Researcher: The target is a bacterial MerR family transcriptional regulator, possibly just one domain of it, and the binder is a 63-residue minibinder.

Target: MPILDDEPCLTIGVVHTKLGLHPQTIRHWEKLGLVRPHRVQNGTRVRMFSAKDLERISLIKRWMDELGVNLAGVEIMLRMHEQIEQLAEQSARERQALVDQYETEIRRLKDMLLRVQAERR

Starting binder: MTTEERAFELVDAFFRAVVAAVGDLVSDEDLRRARDEATKLGDVFERLERYFELVKEARERGQ

Predicted starting complex, target first:
Amino acid sequence: MPILDDEPCLTIGVVHTKLGLHPQTIRHWEKLGLVRPHRVQNGTRVRMFSAKDLERISLIKRWMDELGVNLAGVEIMLRMHEQIEQLAEQSARERQALVDQYETEIRRLKDMLLRVQAERR
Amino acid sequence: MTTEERAFELVDAFFRAVVAAVGDLVSDEDLRRARDEATKLGDVFERLERYFELVKEARERGQ
Repeated sequence: MPILDDEPCLTIGVVHTKLGLHPQTIRHWEKLGLVRPHRVQNGTRVRMFSAKDLERISLIKRWMDELGVNLAGVEIMLRMHEQIEQLAEQSARERQALVDQYETEIRRLKDMLLRVQAERR
Repeated sequence: MTTEERAFELVDAFFRAVVAAVGDLVSDEDLRRARDEATKLGDVFERLERYFELVKEARERGQ
């Protein structure tokens, strides 16, 4: 599969169509550092957005439209949201590692019980 | 402190930041109810979404 969630493959026009945001708004957010699309250079300066960029833009839109948070507040909320995502991902990895460890230990105990039972006979 | 506990503390801090940003539109009673409901959720992102919905509802009532 050549396309990943963070692969920049969407133009600003597609983002406008999908999310209903005016391209000028998206460019303004980029200037403020709230969104960082990849730029395809080879002779043009076309902004390319990933699916992850769309999720970020959607989140900003929700916070401003539905909660009335201004752009300064959005910047803080985005930073906190990213930290929450990082901690949640780390926690999931730690949980999976612990599960794998316990499954290995359970298997070892089952093998020990089978050997003990065989030796009694 | 576990990573999961740190994540939930940051979610609760995020909620407080949102409430501060929307100001007087959210009553103390609505905040208490929101916290009580949200802390029962065992998933970080479910708690975030629940906080969002509760603040949105409180803001709409205050207008």

What is the site like?

Modeller: It is mostly helical. Target W63, L67, M77, M80, I84 and L87 offer a hydrophobic surface, with charged R62 and E66 alongside, and binder helices 1 and 3 lie against it. Every structure and binding effect here is computed rather than measured.

Researcher: Each trial mutates the current lead, initially the starting binder. Does F14S+L48H+E49R hurt binding?

Modeller: Yes, predicted binding suffers badly, and no reliable pose remains. Binder F14 covers target W63, M77, M80 and I84, binder L48 meets I84, and binder E49 pairs with target R62. Lost hydrophobic packing and charge repulsion could both contribute.

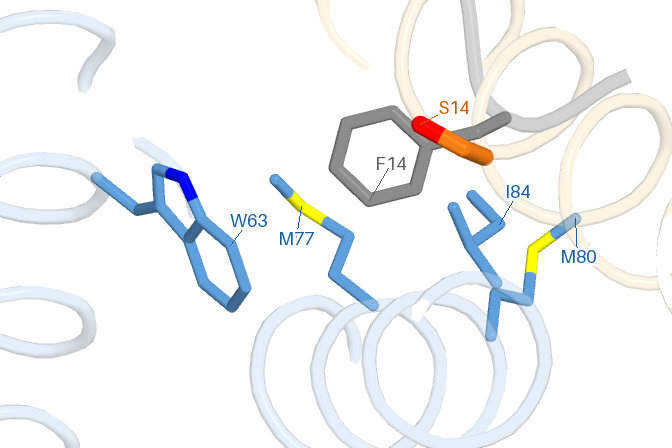
F14S, with the old side chain gray, the new one orange, and target W63, M77, M80 and I84 blue. In every panel, a dashed line is a polar contact in that particular model; the description keeps to bonds found in a majority of the models.

Researcher: Relative to the current lead, is F52N tighter or looser?

Modeller: Far looser in the prediction. F52, on binder helix 3, rests against target R62, W63, E66 and L67. Small, polar asparagine probably cannot replace that broad ring, and the binder's placement becomes uncertain.

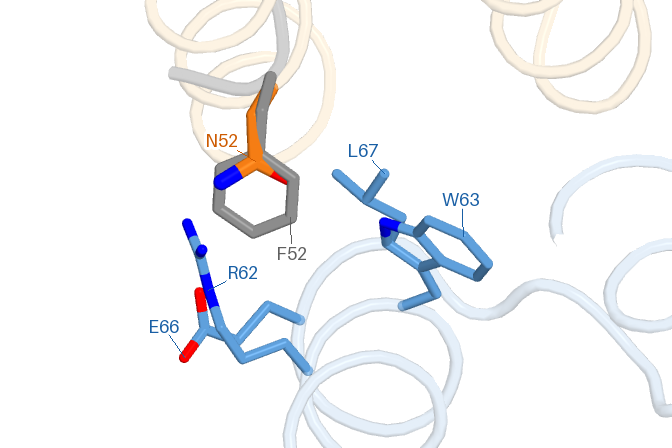
F52N beside target R62, W63, E66 and L67.

Researcher: If A7I+F14Y+K56N were made, would binding suffer?

Modeller: Yes, predicted binding would suffer greatly, with no dependable pose. The mutations enlarge binder A7 against target L87, add a hydroxyl to binder F14 in its hydrophobic patch, and remove binder K56's salt bridge to target E66. Their effects cannot be separated.

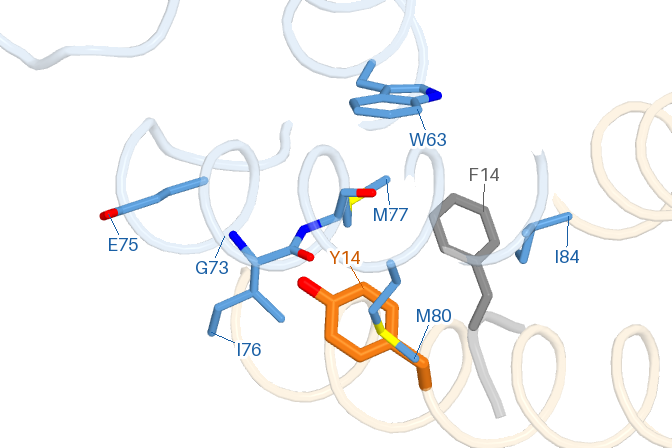
F14Y near target W63, M77, M80 and I84.

Researcher: Is R6N deleterious to binding?

Modeller: Yes, it is predicted to be strongly deleterious. R6, on binder helix 1, leans on target L87, probably through its long aliphatic stem. Asparagine may lack the reach, and the variant finds no convincing pose.

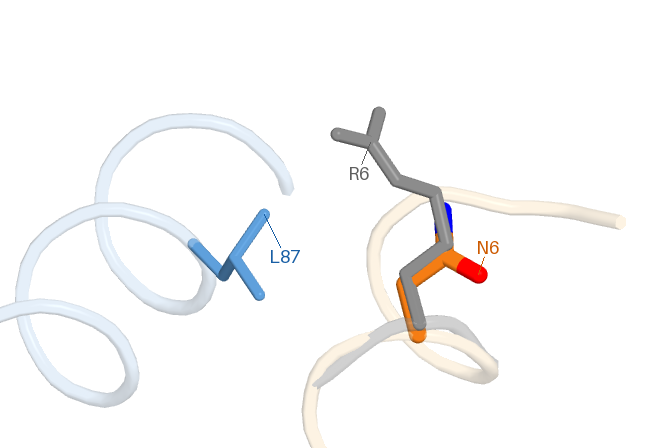
R6N beside target L87.

Researcher: Before I put A7Q on the order sheet, does it hurt binding?

Modeller: Yes, modelled binding drops sharply. Binder A7 nestles against target L87, where a longer, polar glutamine may not fit, though the new pose is too uncertain to confirm that.

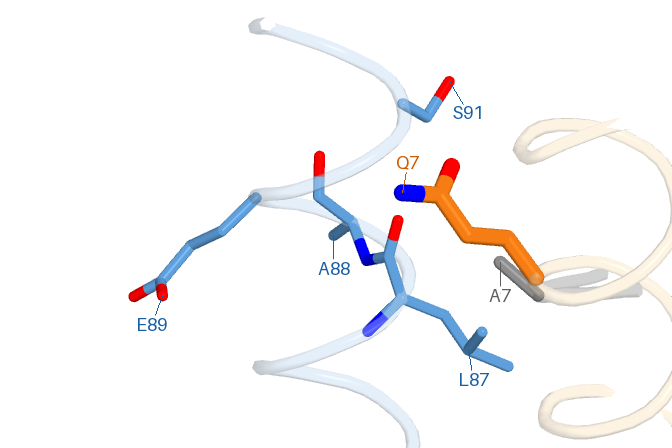
A7Q near target L87, A88 and S91.

Researcher: Does L10F+E49D+K56N bind more tightly or more loosely?

Modeller: Much more loosely, as computed, with its placement unresolved. Binder L10 lies against target Q83 and I84, where phenylalanine might crowd. Shortening binder E49 and neutralizing binder K56 could also cost the salt bridges to target R62 and E66.

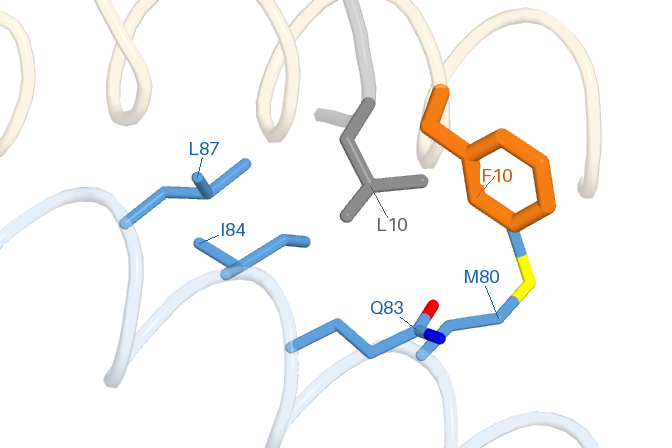
L10F among target M80, Q83, I84 and L87.

Researcher: Would binding suffer with A7Y+F14K+R59I?

Modeller: Yes, severely, in a prediction that yields no trustworthy pose. Tyrosine adds bulk by target L87, lysine brings charge into the hydrophobic patch, and isoleucine cannot reproduce binder R59's hydrogen bonds to the backbone of target E66 and L67. Any of these could matter.

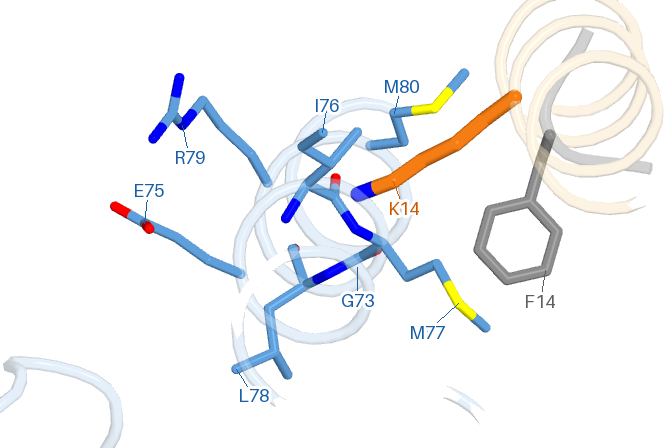
F14K near target I76, M77 and M80.

Researcher: Is A21L deleterious?

Modeller: No, it is predicted to be advantageous, and it becomes the current lead. A21, on binder helix 1, only grazes target V69, whereas leucine reaches target G73 and M77. The larger side chain probably extends the hydrophobic interface, using room that glycine leaves on the target helix.

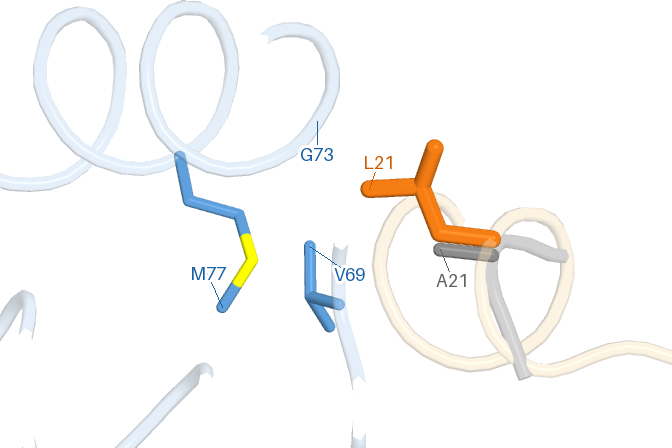
A21L with target V69, G73 and M77.

Researcher: Before I order E4N+A17V+F45Y, does it hurt binding?

Modeller: No, it helps predicted binding, and all three mutations join the current lead. Binder V17 settles onto target M80, which alanine only brushes. Binder Y45 keeps phenylalanine's contacts with target E85 and A88, while binder N4 trades a salt bridge with target R95 for faint contact with S91 and R95. Valine's added packing is a plausible cause, but it is not isolated.

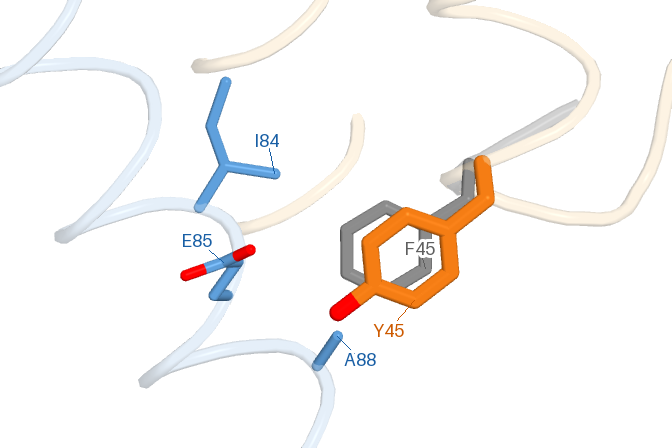
F45Y beside target I84, E85 and A88.

Researcher: Is L10N tighter or looser than the current lead?

Modeller: Far looser, by prediction, with no clear pose. Asparagine is probably too short and polar to replace binder L10 against target Q83 and I84.

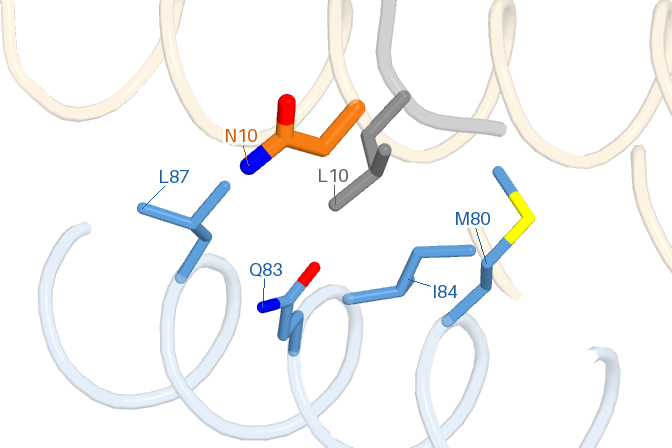
L10N among target M80, Q83, I84 and L87.

Researcher: If L10Q+F14H+R59K were made, would binding suffer?

Modeller: No, predicted binding would hold about steady, so the current lead stays. Binder Q10 keeps target I84 and exchanges Q83 for L87, suggesting that a polar residue can serve if it is long enough. Binder H14 retains target M77, M80 and I84 but loses W63. Binder K59 still lies against target L67, without arginine's hydrogen bond to its backbone.

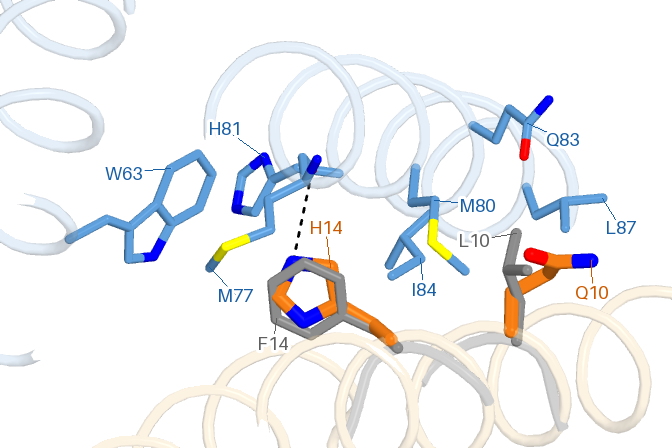
F14H and L10Q with target W63, M77, M80, I84 and L87.

Researcher: Is N4D+V11A+V44P deleterious?

Modeller: Yes, highly deleterious in the model. Binder D4 gains a hydrogen bond to target S91, but shrinking binder V11 nearly removes its contact with target I84. Binder V44 skims target I84 and A88, while proline skims only I84 and may distort helix 3. Lost packing or distortion could outweigh the new bond.

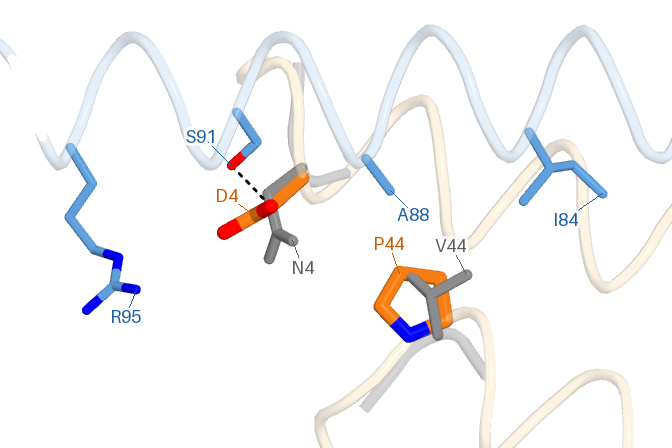
N4D and V44P with target I84, A88, S91 and R95.

Researcher: Before F14Y+L21V+K56R goes on the order sheet, does it hurt binding?

Modeller: Yes, expected binding suffers greatly, and the pose becomes unreliable. Valine may fall short of binder L21's contacts with target V69, G73 and M77, and tyrosine's hydroxyl may not fit binder F14's site. Arginine keeps the charge facing target E66 but changes its shape, so it cannot be ruled out.

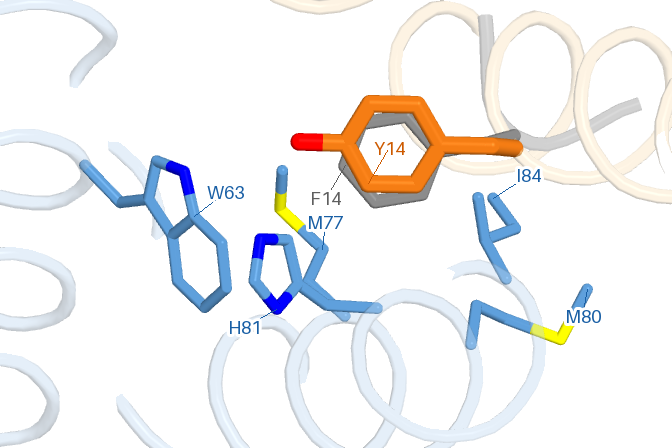
F14Y among target W63, M77, M80, H81 and I84.

Researcher: Is F8L+A13Q+L31F a tighter or a looser binder?

Modeller: Tighter, as predicted, and all three mutations enter the current lead. Binder positions 8 and 31 make no consistent target contact before or after, and Q13, like alanine, only brushes target M80. Elsewhere, binder V44 gains packing against target A88, and binder Y45 loses target E85. These contacts do not explain the gain.

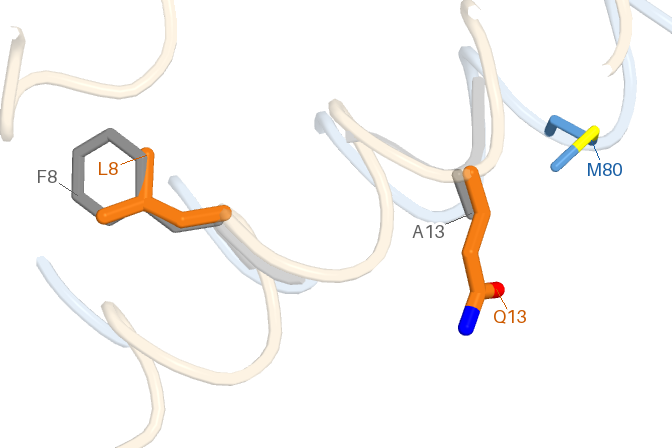
A13Q and F8L with target M80.

Researcher: If R59Y were made, would binding suffer?

Modeller: Yes, computed binding would fall steeply, leaving no settled pose. Binder R59 rests on target L67 and hydrogen-bonds to the backbone of E66 and L67. A rigid ring probably cannot follow the path of a long, flexible, basic side chain.

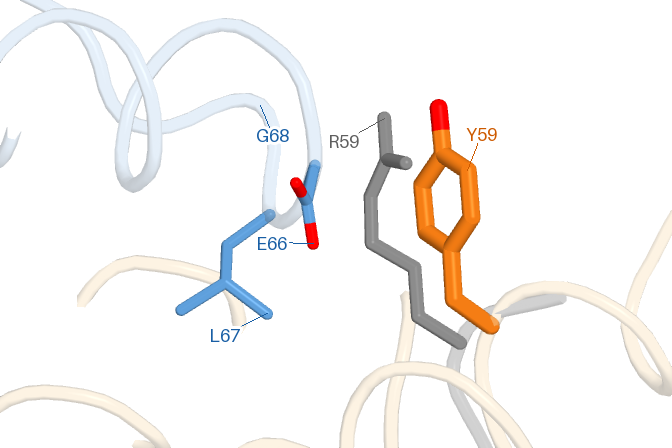
R59Y beside target E66, L67 and G68.

Researcher: Is N4D+L48W+E49I deleterious?

Modeller: Yes, severely so in the prediction, and the placement is uncertain. Binder N4 hardly reaches target S91, so the other mutations seem likelier causes. Tryptophan may overfill binder L48's place against target I84, and isoleucine removes binder E49's salt bridge to target R62.

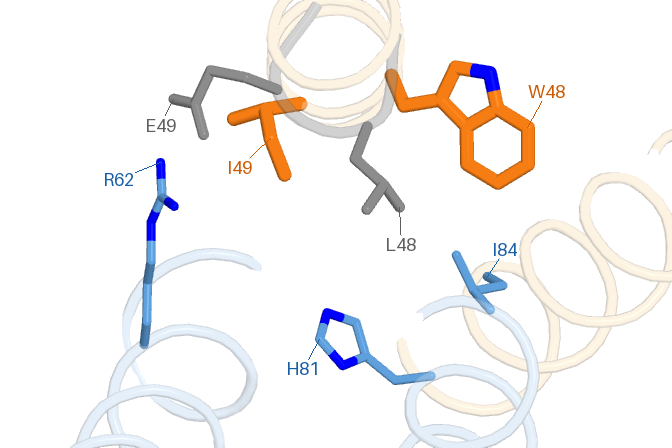
L48W and E49I with target R62, H81 and I84.

Researcher: Does F14I+K56Q+R59H hurt binding?

Modeller: Yes, predicted binding suffers heavily, with no credible pose. The binder gives up the F14 ring spanning target W63, M77, M80, H81 and I84, the K56 charge facing target E66, and R59's reach to the target backbone. No single loss can be blamed.

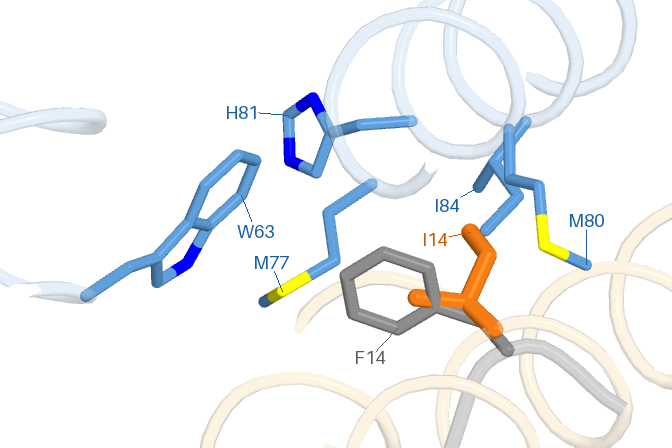
F14I among target W63, M77, M80, H81 and I84.

Researcher: Which design is best overall?

Modeller: The one carrying E4N+F8L+A13Q+A17V+A21L+L31F+F45Y. It is predicted to bind far better than the start, with a confidently modelled interface.

Its sequence: MTTNERALELVDQFFRVVVALVGDLVSDEDFRRARDEATKLGDVYERLERYFELVKEARERGQ

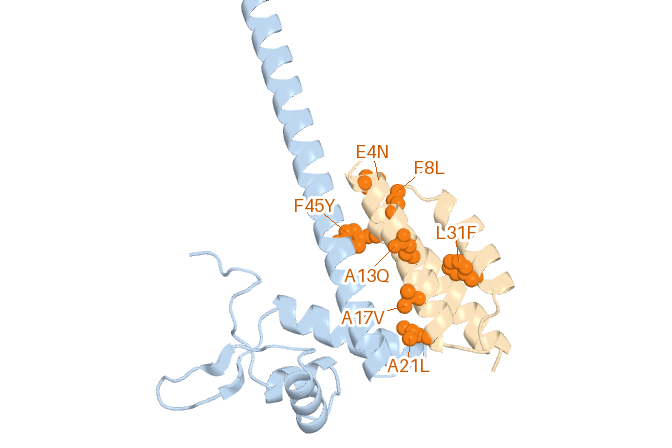
The final complex, with the target pale blue, the binder pale orange and the mutated side chains as orange spheres.

Researcher: What does this target want from a binder?

Modeller: The predictions favor closely fitted hydrophobic packing. Binder F14 and F52 supply rings around target W63, binder L10, V11 and L48 gather on target I84, and binder V17 and L21 extend coverage over target M80, M77 and G73. Against target L87, they favor a long arginine at binder position 6 and a small alanine at 7. At the polar edge, they favor keeping binder E49 and K56 opposite target R62 and E66, although neither is changed alone, and a long basic residue at binder position 59.

The clearest mutations to avoid are R6N, A7Q, L10N, F52N and R59Y, each predicted to weaken binding greatly on its own. Binder Q10, H14 and K59 are tolerated together, so reach and shape seem to matter alongside hydrophobicity.